The starting design is an antibody Fv modelled against a PadR family transcriptional regulator from Euryarchaeota. Its heavy chain (HC) and light chain (LC) meet over a basic loop of the target and the start of the following helix, with the LC also reaching a neighboring helix. All structures and binding outcomes here come from prediction, and none has been measured.

Target sequence: MRDHKHQGRGFLSFLILWMLRNDKMNGSEITDEMEKRKGRRFSPGTIYPVLKKLKDKGLIIDDEEKRYSLTEKGKKELIIRIDNFFKSFHDLEEMRKYRNDYEQ

Starting design: VH: QVQLVQSGAEVKKPGASVKVSCKASGYTFTNLLLNWMRQAPGQGLEWMGWIDTDDGETTYADKFQGRVTFTLDTSISTAYMELSRLRSDDTAVYYCARLPEGFIRIGSWIHIWGQGTLVTVSS VL: DVVMTQSPLSLPVTLGQPASISCRSSQSLLFGKKDNYLHWYLQKPGQSPQLLIYLASNRFSGVPDRFSGSGSGTDFTLKISRVEAEDVGVYYCMQDFAAPFTFGQGTKLEIK

The predicted pose of the binder on its target:
Amino acid sequence: MRDHKHQGRGFLSFLILWMLRNDKMNGSEITDEMEKRKGRRFSPGTIYPVLKKLKDKGLIIDDEEKRYSLTEKGKKELIIRIDNFFKSFHDLEEMRKYRNDYEQ
Amino acid sequence: QVQLVQSGAEVKKPGASVKVSCKASGYTFTNLLLNWMRQAPGQGLEWMGWIDTDDGETTYADKFQGRVTFTLDTSISTAYMELSRLRSDDTAVYYCARLPEGFIRIGSWIHIWGQGTLVTVSS
Amino acid sequence: DVVMTQSPLSLPVTLGQPASISCRSSQSLLFGKKDNYLHWYLQKPGQSPQLLIYLASNRFSGVPDRFSGSGSGTDFTLKISRVEAEDVGVYYCMQDFAAPFTFGQGTKLEIK
């Protein structure tokens, strides 16, 4: 297991933080959006443990209707993950061009 | 072809630990949850937990919390399950598996189990 | 934990005849009014479990069309329209609706 802040933190948890940047979402909405982004269907038995871990870390909270949103700590964590993402993927346009050229 | 290939059978004494390997071939080791199950002789299947191959995040069944550890070596597409403080009732075939997941863009579901690793715990 | 209860636990069947296996969960497995997180496996003698049906009713790739699944909520059924010799083994239902993921006790199908 990696234990440094530069190790790949779960893309699943990153996507959940990103989804919650502007809106509250319940578990079903998160699962549906995750399906769109990952191209695969996740079970609630997979998604809810991840939500619980994020909540236990103080990164997200839920309301009485089980709708999740970012805490201030969660917003800060999201920024760190965005920064790390772009540090690792500083050449996204080259990647997009490479993929497009292959398909032509 | 897609495979999960596990390490060979082990014989252990009570109180020891065992580490079972699970090597993926024929597909990308990332972007999946790898589950561990076990099956005692003549018994049903028992889920032990999963590890996310993207970040090493784990979920353990409460029964195994504190005794089991899942780890990854992504450089060789291999996951490990280590079970400590072994007891005779830990004798089982241990499986790694990718449980049912749908890949919507390619219109298919992925599912594969390793061949199993027999761990025998006897005094 | 979600308890999965299978019936029958032993199922002797004559070749070419139909077979039916029931699985009941202690809570609904229907998520988002859309999918039931219930799957069926066959474990043939000496082999790893293999997936037959996912999300209650969808046949996995390569599974013969004599296998079908139905049901919703808490009650699910696996049917084999005509049992063949290769169908011998233990059938399990499994839920991944909630952690811990749990399996039924198994139904041993035998040719009599």

Numbering runs sequentially along each chain. HC D54, HC E101 and LC D35 form salt bridges with target K38, R40 and R41, respectively, while LC aromatic rings gather around target S43, P44 and G45. Each candidate is built from and compared with the reference, the best design so far.

## Candidate 1

Q: HC T59 rests on target P49, HC R98 lies near the like-charged target R40, and LC F31 covers target S28, T31, P44 and Y48. What does HC T59S + HC R98Q + LC F31V do?

A: The candidate is predicted to bind more weakly and is dropped. It has no reliable pose. Valine may be too small to cover the ring's patch, though any of the replacements could be responsible.

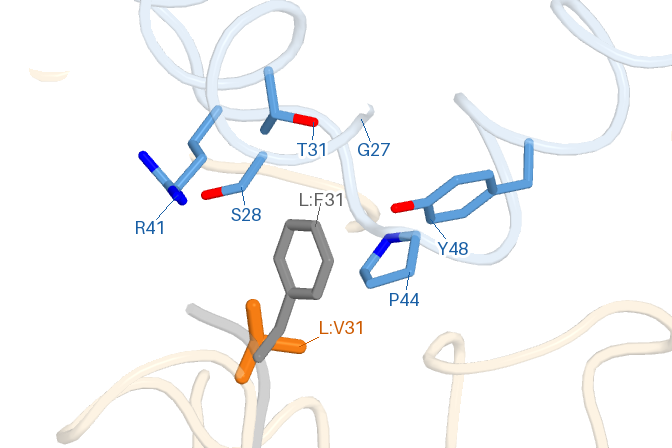
LC F31V near target S28, T31, P44 and Y48, with the old side chain gray, the new one orange and target residues blue. These views use one predicted model apiece and draw its polar contacts as dashes; the discussion ignores those that don't recur across predictions.

## Candidate 2

Q: HC N31 hydrogen-bonds to target K38 and R40, HC H111 has no lasting contact, and LC F97 meets target P44 and G45. How does HC N31G + HC H111E + LC F97Y fare?

A: The modelled interaction is about the same, and the reference stays. HC G31 gives up asparagine's bonds, and HC E111 gains no partner. LC Y97 keeps the packing on target P44 and the backbone bond to G45, as might be expected of a similar ring.

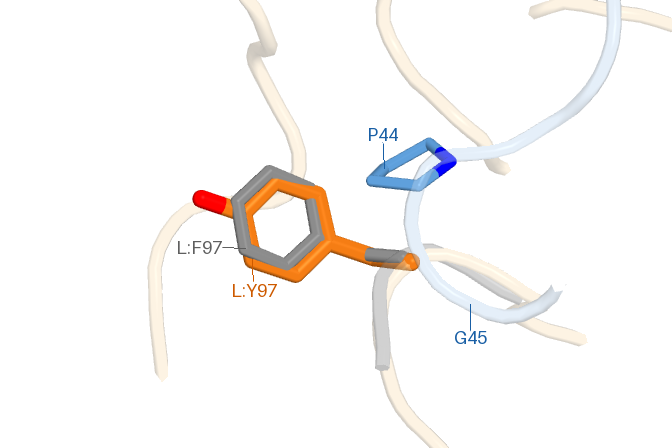
LC F97Y beside target P44 and G45.

## Candidate 3

Q: LC G32 only grazes target S28. What follows from LC G32R?

A: Predicted binding hardly changes, so glycine stays. Arginine lies against target S28 and forms a salt bridge with target D32. The cost of ordering and desolvating its long side chain may cancel that gain.

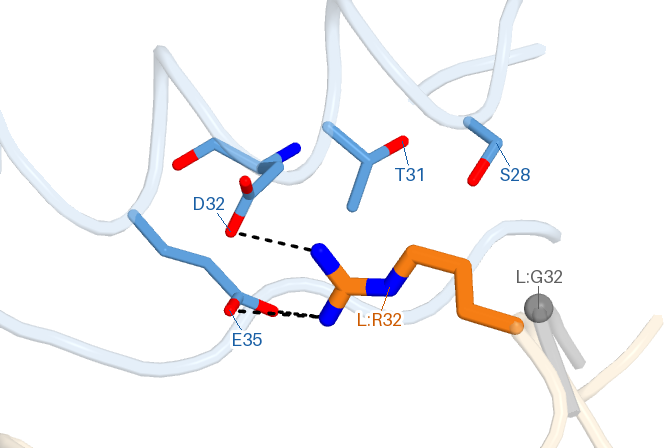
LC G32R near target S28, T31, D32 and E35.

## Candidate 4

Q: HC N31 bonds to target K38 and R40, HC G102 pairs backbones with target R41, and HC R105 brushes target G39. What about HC N31R + HC G102Y + HC R105T?

A: This set is expected to hurt and is discarded. Its placement is uncertain. Arginine beside target K38 and R40 could be repelled, and tyrosine could crowd a spot that glycine fits.

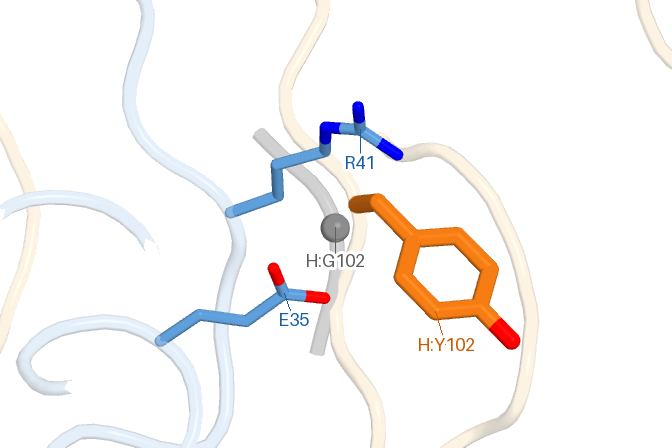
HC G102Y near target E35 and R41.

## Candidate 5

Q: HC N31 bonds to target K38 and R40, LC Y37 bonds to target R41 while resting on S43 and P44, and LC F101 covers target G45. How does HC N31L + LC Y37K + LC F101L compare?

A: It is expected to be a weaker binder, and the reference stands. No dependable pose emerges. One possible cause is lysine, which removes a ring and brings positive charge toward target R41.

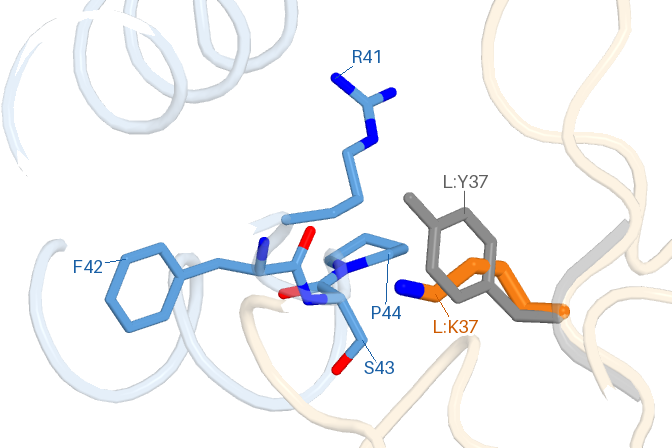
LC Y37K, laid onto the reference pose, near target R41, S43 and P44.

## Candidate 6

Q: HC G56 has no stable contact, HC G102 pairs backbones with target R41, and HC I104 lies against target E35, G39 and R40. What does HC G56Y + HC G102A + HC I104D change?

A: The combination is computed to be roughly neutral and is not kept. HC Y56 skims target R9, HC A102 trades the backbone bond for packing on target F42, and HC D104 touches only target R40. Contacts also come and go elsewhere, so gains and losses may balance.

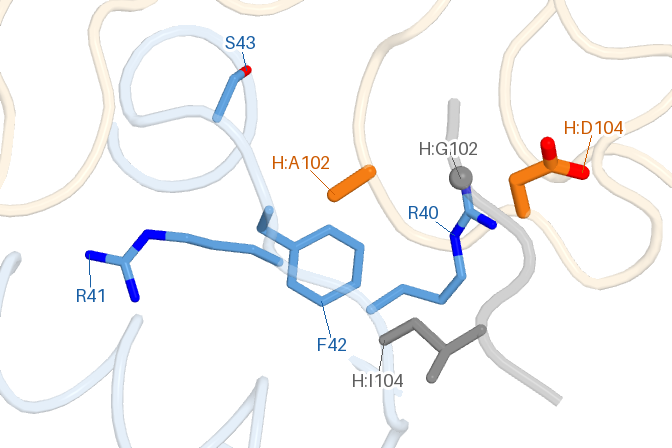
HC I104D + HC G102A near target R40, R41 and F42, with the old binder laid onto the new pose.

## Candidate 7

Q: HC E57 just reaches target K53. Does HC E57D matter?

A: Little difference is predicted, and glutamate stays. Aspartate makes the same marginal contact with the same charge, which probably explains the result. Elsewhere, HC T59 gains a hydrogen bond to target K53, while HC G102 loses its backbone bond to target R41.

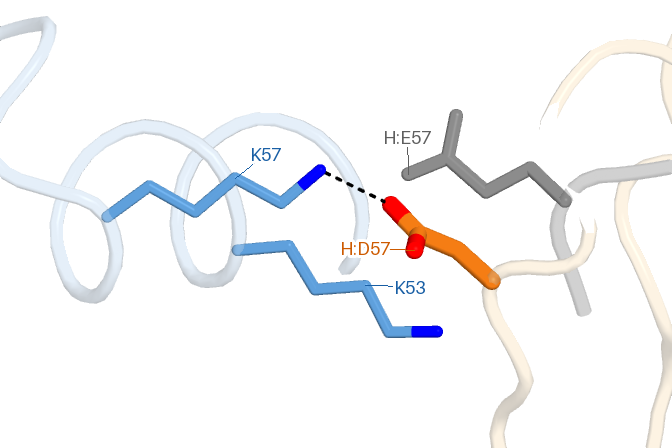
HC E57D near target K53 and K57.

## Candidate 8

Q: HC F103 rests on target R40, LC D96 bonds through its backbone to target S43 and G45, and LC F101 covers that same glycine. What comes of HC F103Y + LC D96L + LC F101R?

A: The modelled interaction gets weaker, so the set is dropped. Without a trustworthy pose, the cause stays open. Leucine and arginine together may disturb the close fit around target S43 and G45.

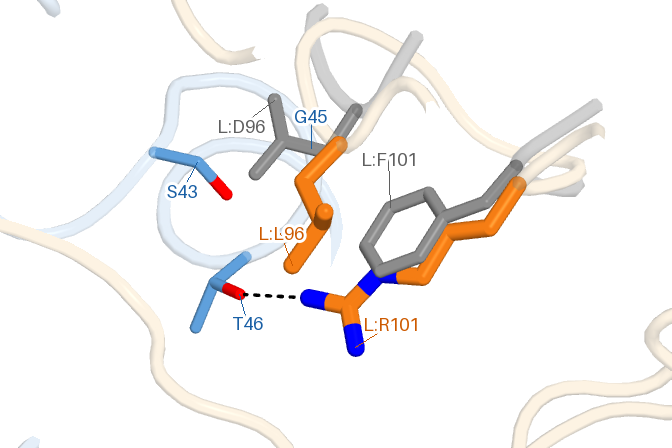
LC D96L + LC F101R near target S43, G45 and T46.

## Candidate 9

Q: HC L33 touches target T46, HC D54 pairs with target K38, LC Y37 meets target R41, S43 and P44, and LC F101 covers target G45. How does HC L33F + HC D54T + LC Y37F + LC F101L fare?

A: Expected binding is about level, leaving the reference in place. HC F33 adds packing on target L12, but HC T54 loses the salt bridge and LC L101 loses steady contact. LC F37 keeps its packing without the bond to target R41, suggesting that the ring matters more than the hydroxyl.

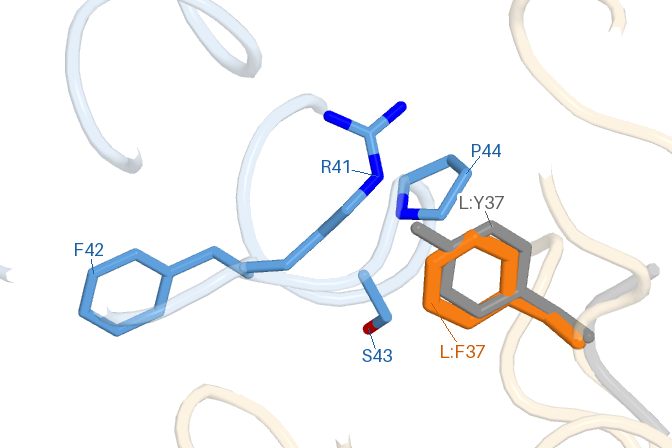
LC Y37F beside target R41, S43 and P44.

## Candidate 10

Q: HC R98 sits near target R40, LC Y37 meets target R41, S43 and P44, and LC A98 grazes target G45. What does HC R98E + LC Y37W + LC A98P do?

A: It is computed to be unfavorable and is set aside, with no clear pose. Reversing the charge near target R40 looks attractive, but HC R98 may support its own loop. Tryptophan's bulk or proline's rigidity could also spoil the fit.

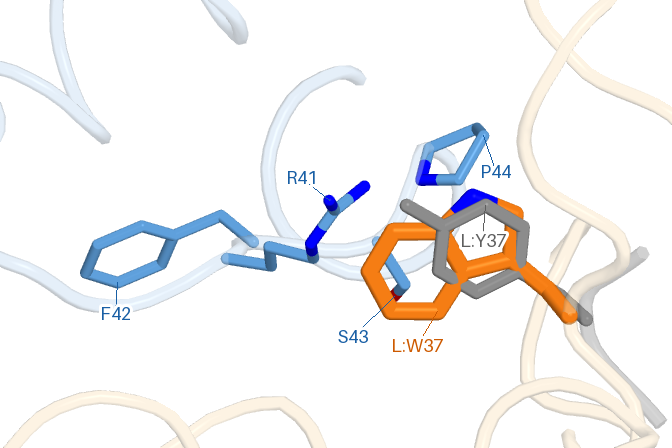
LC Y37W beside target R41, S43 and P44.

## Candidate 11

Q: LC G32 still makes only glancing contact with target S28. What happens with LC G32D?

A: The candidate is predicted to bind more tightly and becomes the reference. Aspartate hydrogen-bonds to target S28, while HC D55 gains packing on target F11 and loses its bond to target G10. This lone replacement earns the credit, perhaps because a short side chain bonds to the serine with less loss of freedom than arginine's contacts require.

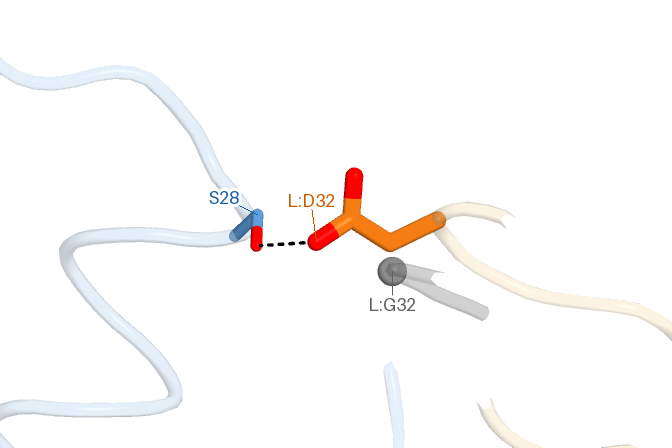
LC G32D beside target S28.

## Candidate 12

Q: HC E101 now pairs backbones with target F42 and S43, HC I104 rests on target R40, HC R105 brushes target G39, and LC D32 bonds to target S28. What about HC E101F + HC I104L + HC R105L + LC D32E?

A: The modelled interaction gets far weaker, and the reference stands. The binder cannot be placed reliably. Exchanging an acid for a bulky ring beside the target's basic loop is a plausible cause, though it is not tested alone.

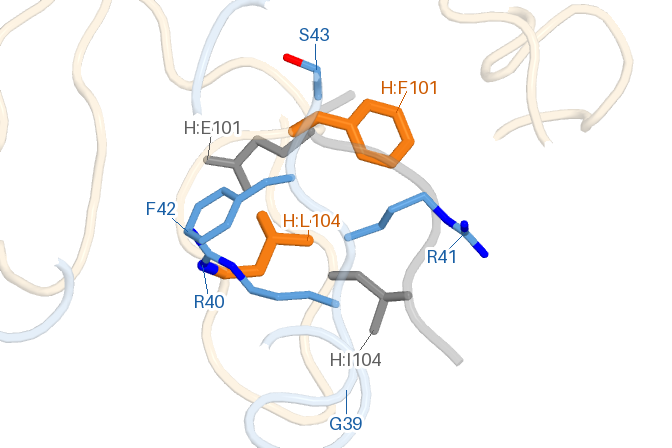
HC E101F + HC I104L along target G39 to S43.

## Candidate 13

Q: HC R98 neighbors target R40, LC D32 bonds to target S28, and LC A98 skims target G45. How does HC R98D + LC D32L + LC A98Y compare?

A: These replacements are expected to hurt and are dropped. The pose is unresolved, but leucine cannot make aspartate's hydrogen bond. Glutamine, glutamate and aspartate at HC 98 have now all accompanied weaker predictions, always alongside other changes.

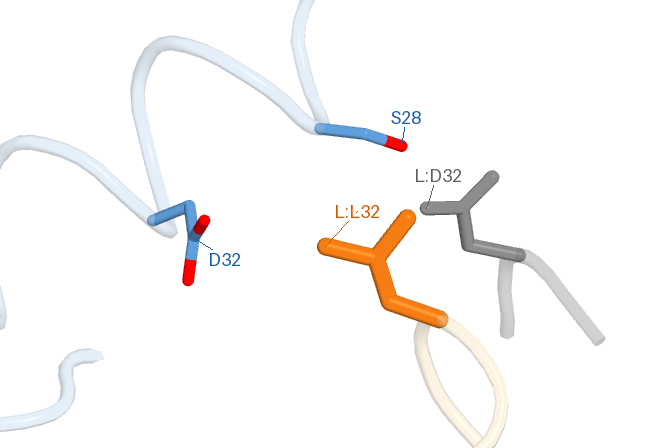
LC D32L near target S28 and D32.

## Candidate 14

Q: HC D52 grazes target L12, HC D55 rests on target F11, HC F103 pairs backbones with target R41, and LC F101 covers target G45. What follows from HC D52L + HC D55Y + HC F103K + LC F101K?

A: The set is computed to be favorable and becomes the reference. In a shifted pose, HC L52 lies against target L12, HC Y55 against target F11 and HC K103 against target G39, while LC K101 hydrogen-bonds to target T46. HC E57 gains a bond to the backbone of target L12, and LC D35 loses its salt bridge to target R41. Leucine and tyrosine probably suit the hydrophobic target F11 and L12 better than acids do, though no replacement is isolated.

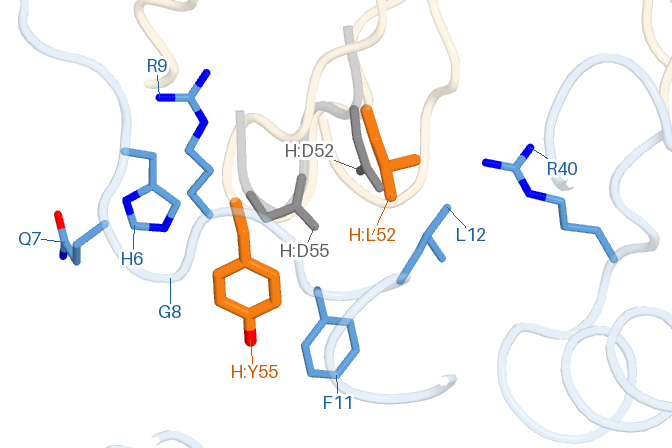
HC D55Y + HC D52L near target R9, F11 and L12.

## Candidate 15

Q: HC R105 and LC F60 have no lasting target contact, while LC F97 meets target P44 and the backbone of G45. What does HC R105I + LC F60Y + LC F97N do?

A: The result is expected to be a stronger binder and takes over as reference. HC I105 and LC Y60 still lack steady contacts, and LC N97 only brushes target P44 and G45, so their own contacts do not explain the gain. The effect may be indirect, since HC E101 gains bonds to the backbone of target S43 and HC N31 settles against target R40.

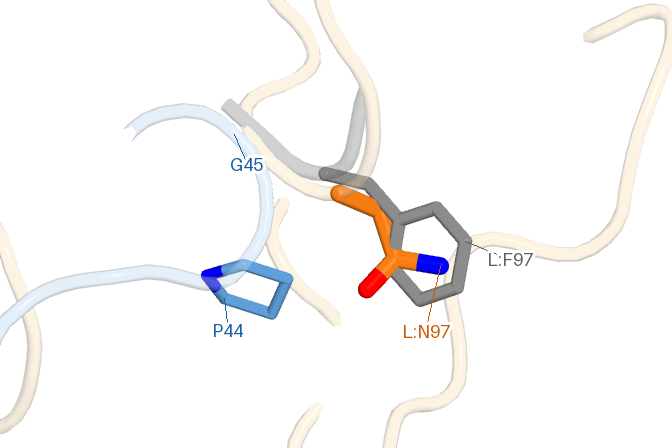
LC F97N beside target P44 and G45.

## Candidate 16

Q: HC N31 hydrogen-bonds to target K38 and R40, HC W109 has no stable contact, and LC A99 touches target P49. How does HC N31D + HC W109E + LC A99E fare?

A: The combination is expected to help and is kept. HC D31 forms salt bridges with target K38 and R40, LC E99 spreads across target Y48, P49 and K52, and HC E109 finds no steady partner. HC E57 also gains a salt bridge with target K53. Added negative charge likely complements this basic surface, although the individual contributions are unknown.

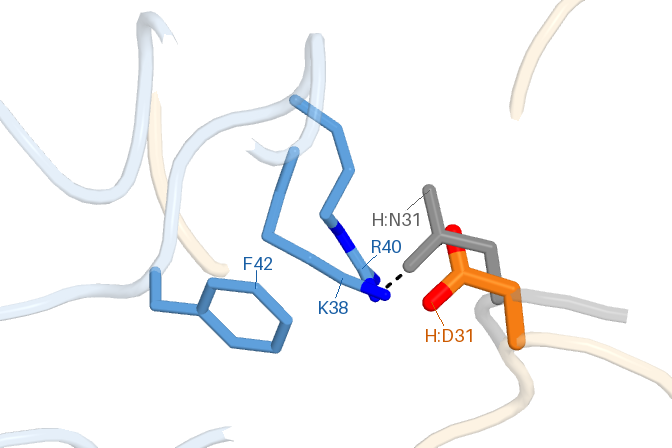
HC N31D near target K38, R40 and F42.

## The resulting design

Candidate 16 is the best overall and is predicted to bind far more tightly than the start, with a confidently modelled interface. It carries the replacements from candidates 11, 14, 15 and 16.

Final design: VH: QVQLVQSGAEVKKPGASVKVSCKASGYTFTDLLLNWMRQAPGQGLEWMGWILTDYGETTYADKFQGRVTFTLDTSISTAYMELSRLRSDDTAVYYCARLPEGKIIIGSEIHIWGQGTLVTVSS VL: DVVMTQSPLSLPVTLGQPASISCRSSQSLLFDKKDNYLHWYLQKPGQSPQLLIYLASNRYSGVPDRFSGSGSGTDFTLKISRVEAEDVGVYYCMQDNAEPKTFGQGTKLEIK

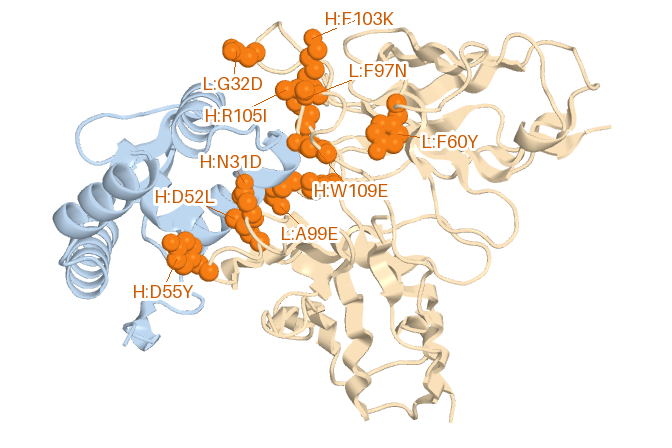
The final complex, with the target pale blue, the binder pale orange and side chains that differ from the start as orange spheres.

## What this target wants

The predictions favor acids facing the target's basic residues: HC D31 and D54 at target K38, HC D31 also at target R40, HC E57 at target K53, and HC D62 and LC E99 near target K52. They favor hydrophobic or aromatic side chains at HC 50, 52 and 55, over target F11, L12 and V50.

Around target S43 to T46, the favored design offers hydrogen bonds from HC E101, LC D96 and LC K101, flanked by the rings of LC F31 and Y37. Aspartate at LC 32, bonding to target S28, is the only replacement predicted to help when tested alone.

The predictions argue against shrinking LC F31, putting lysine or tryptophan at LC 37, or putting arginine or leucine at HC 31. They also discourage hydrophobic replacements for HC E101, LC D32 and LC D96, and favor keeping HC R98 despite its like-charged neighbor. These cautions are tentative, because each rests on replacements made in combination.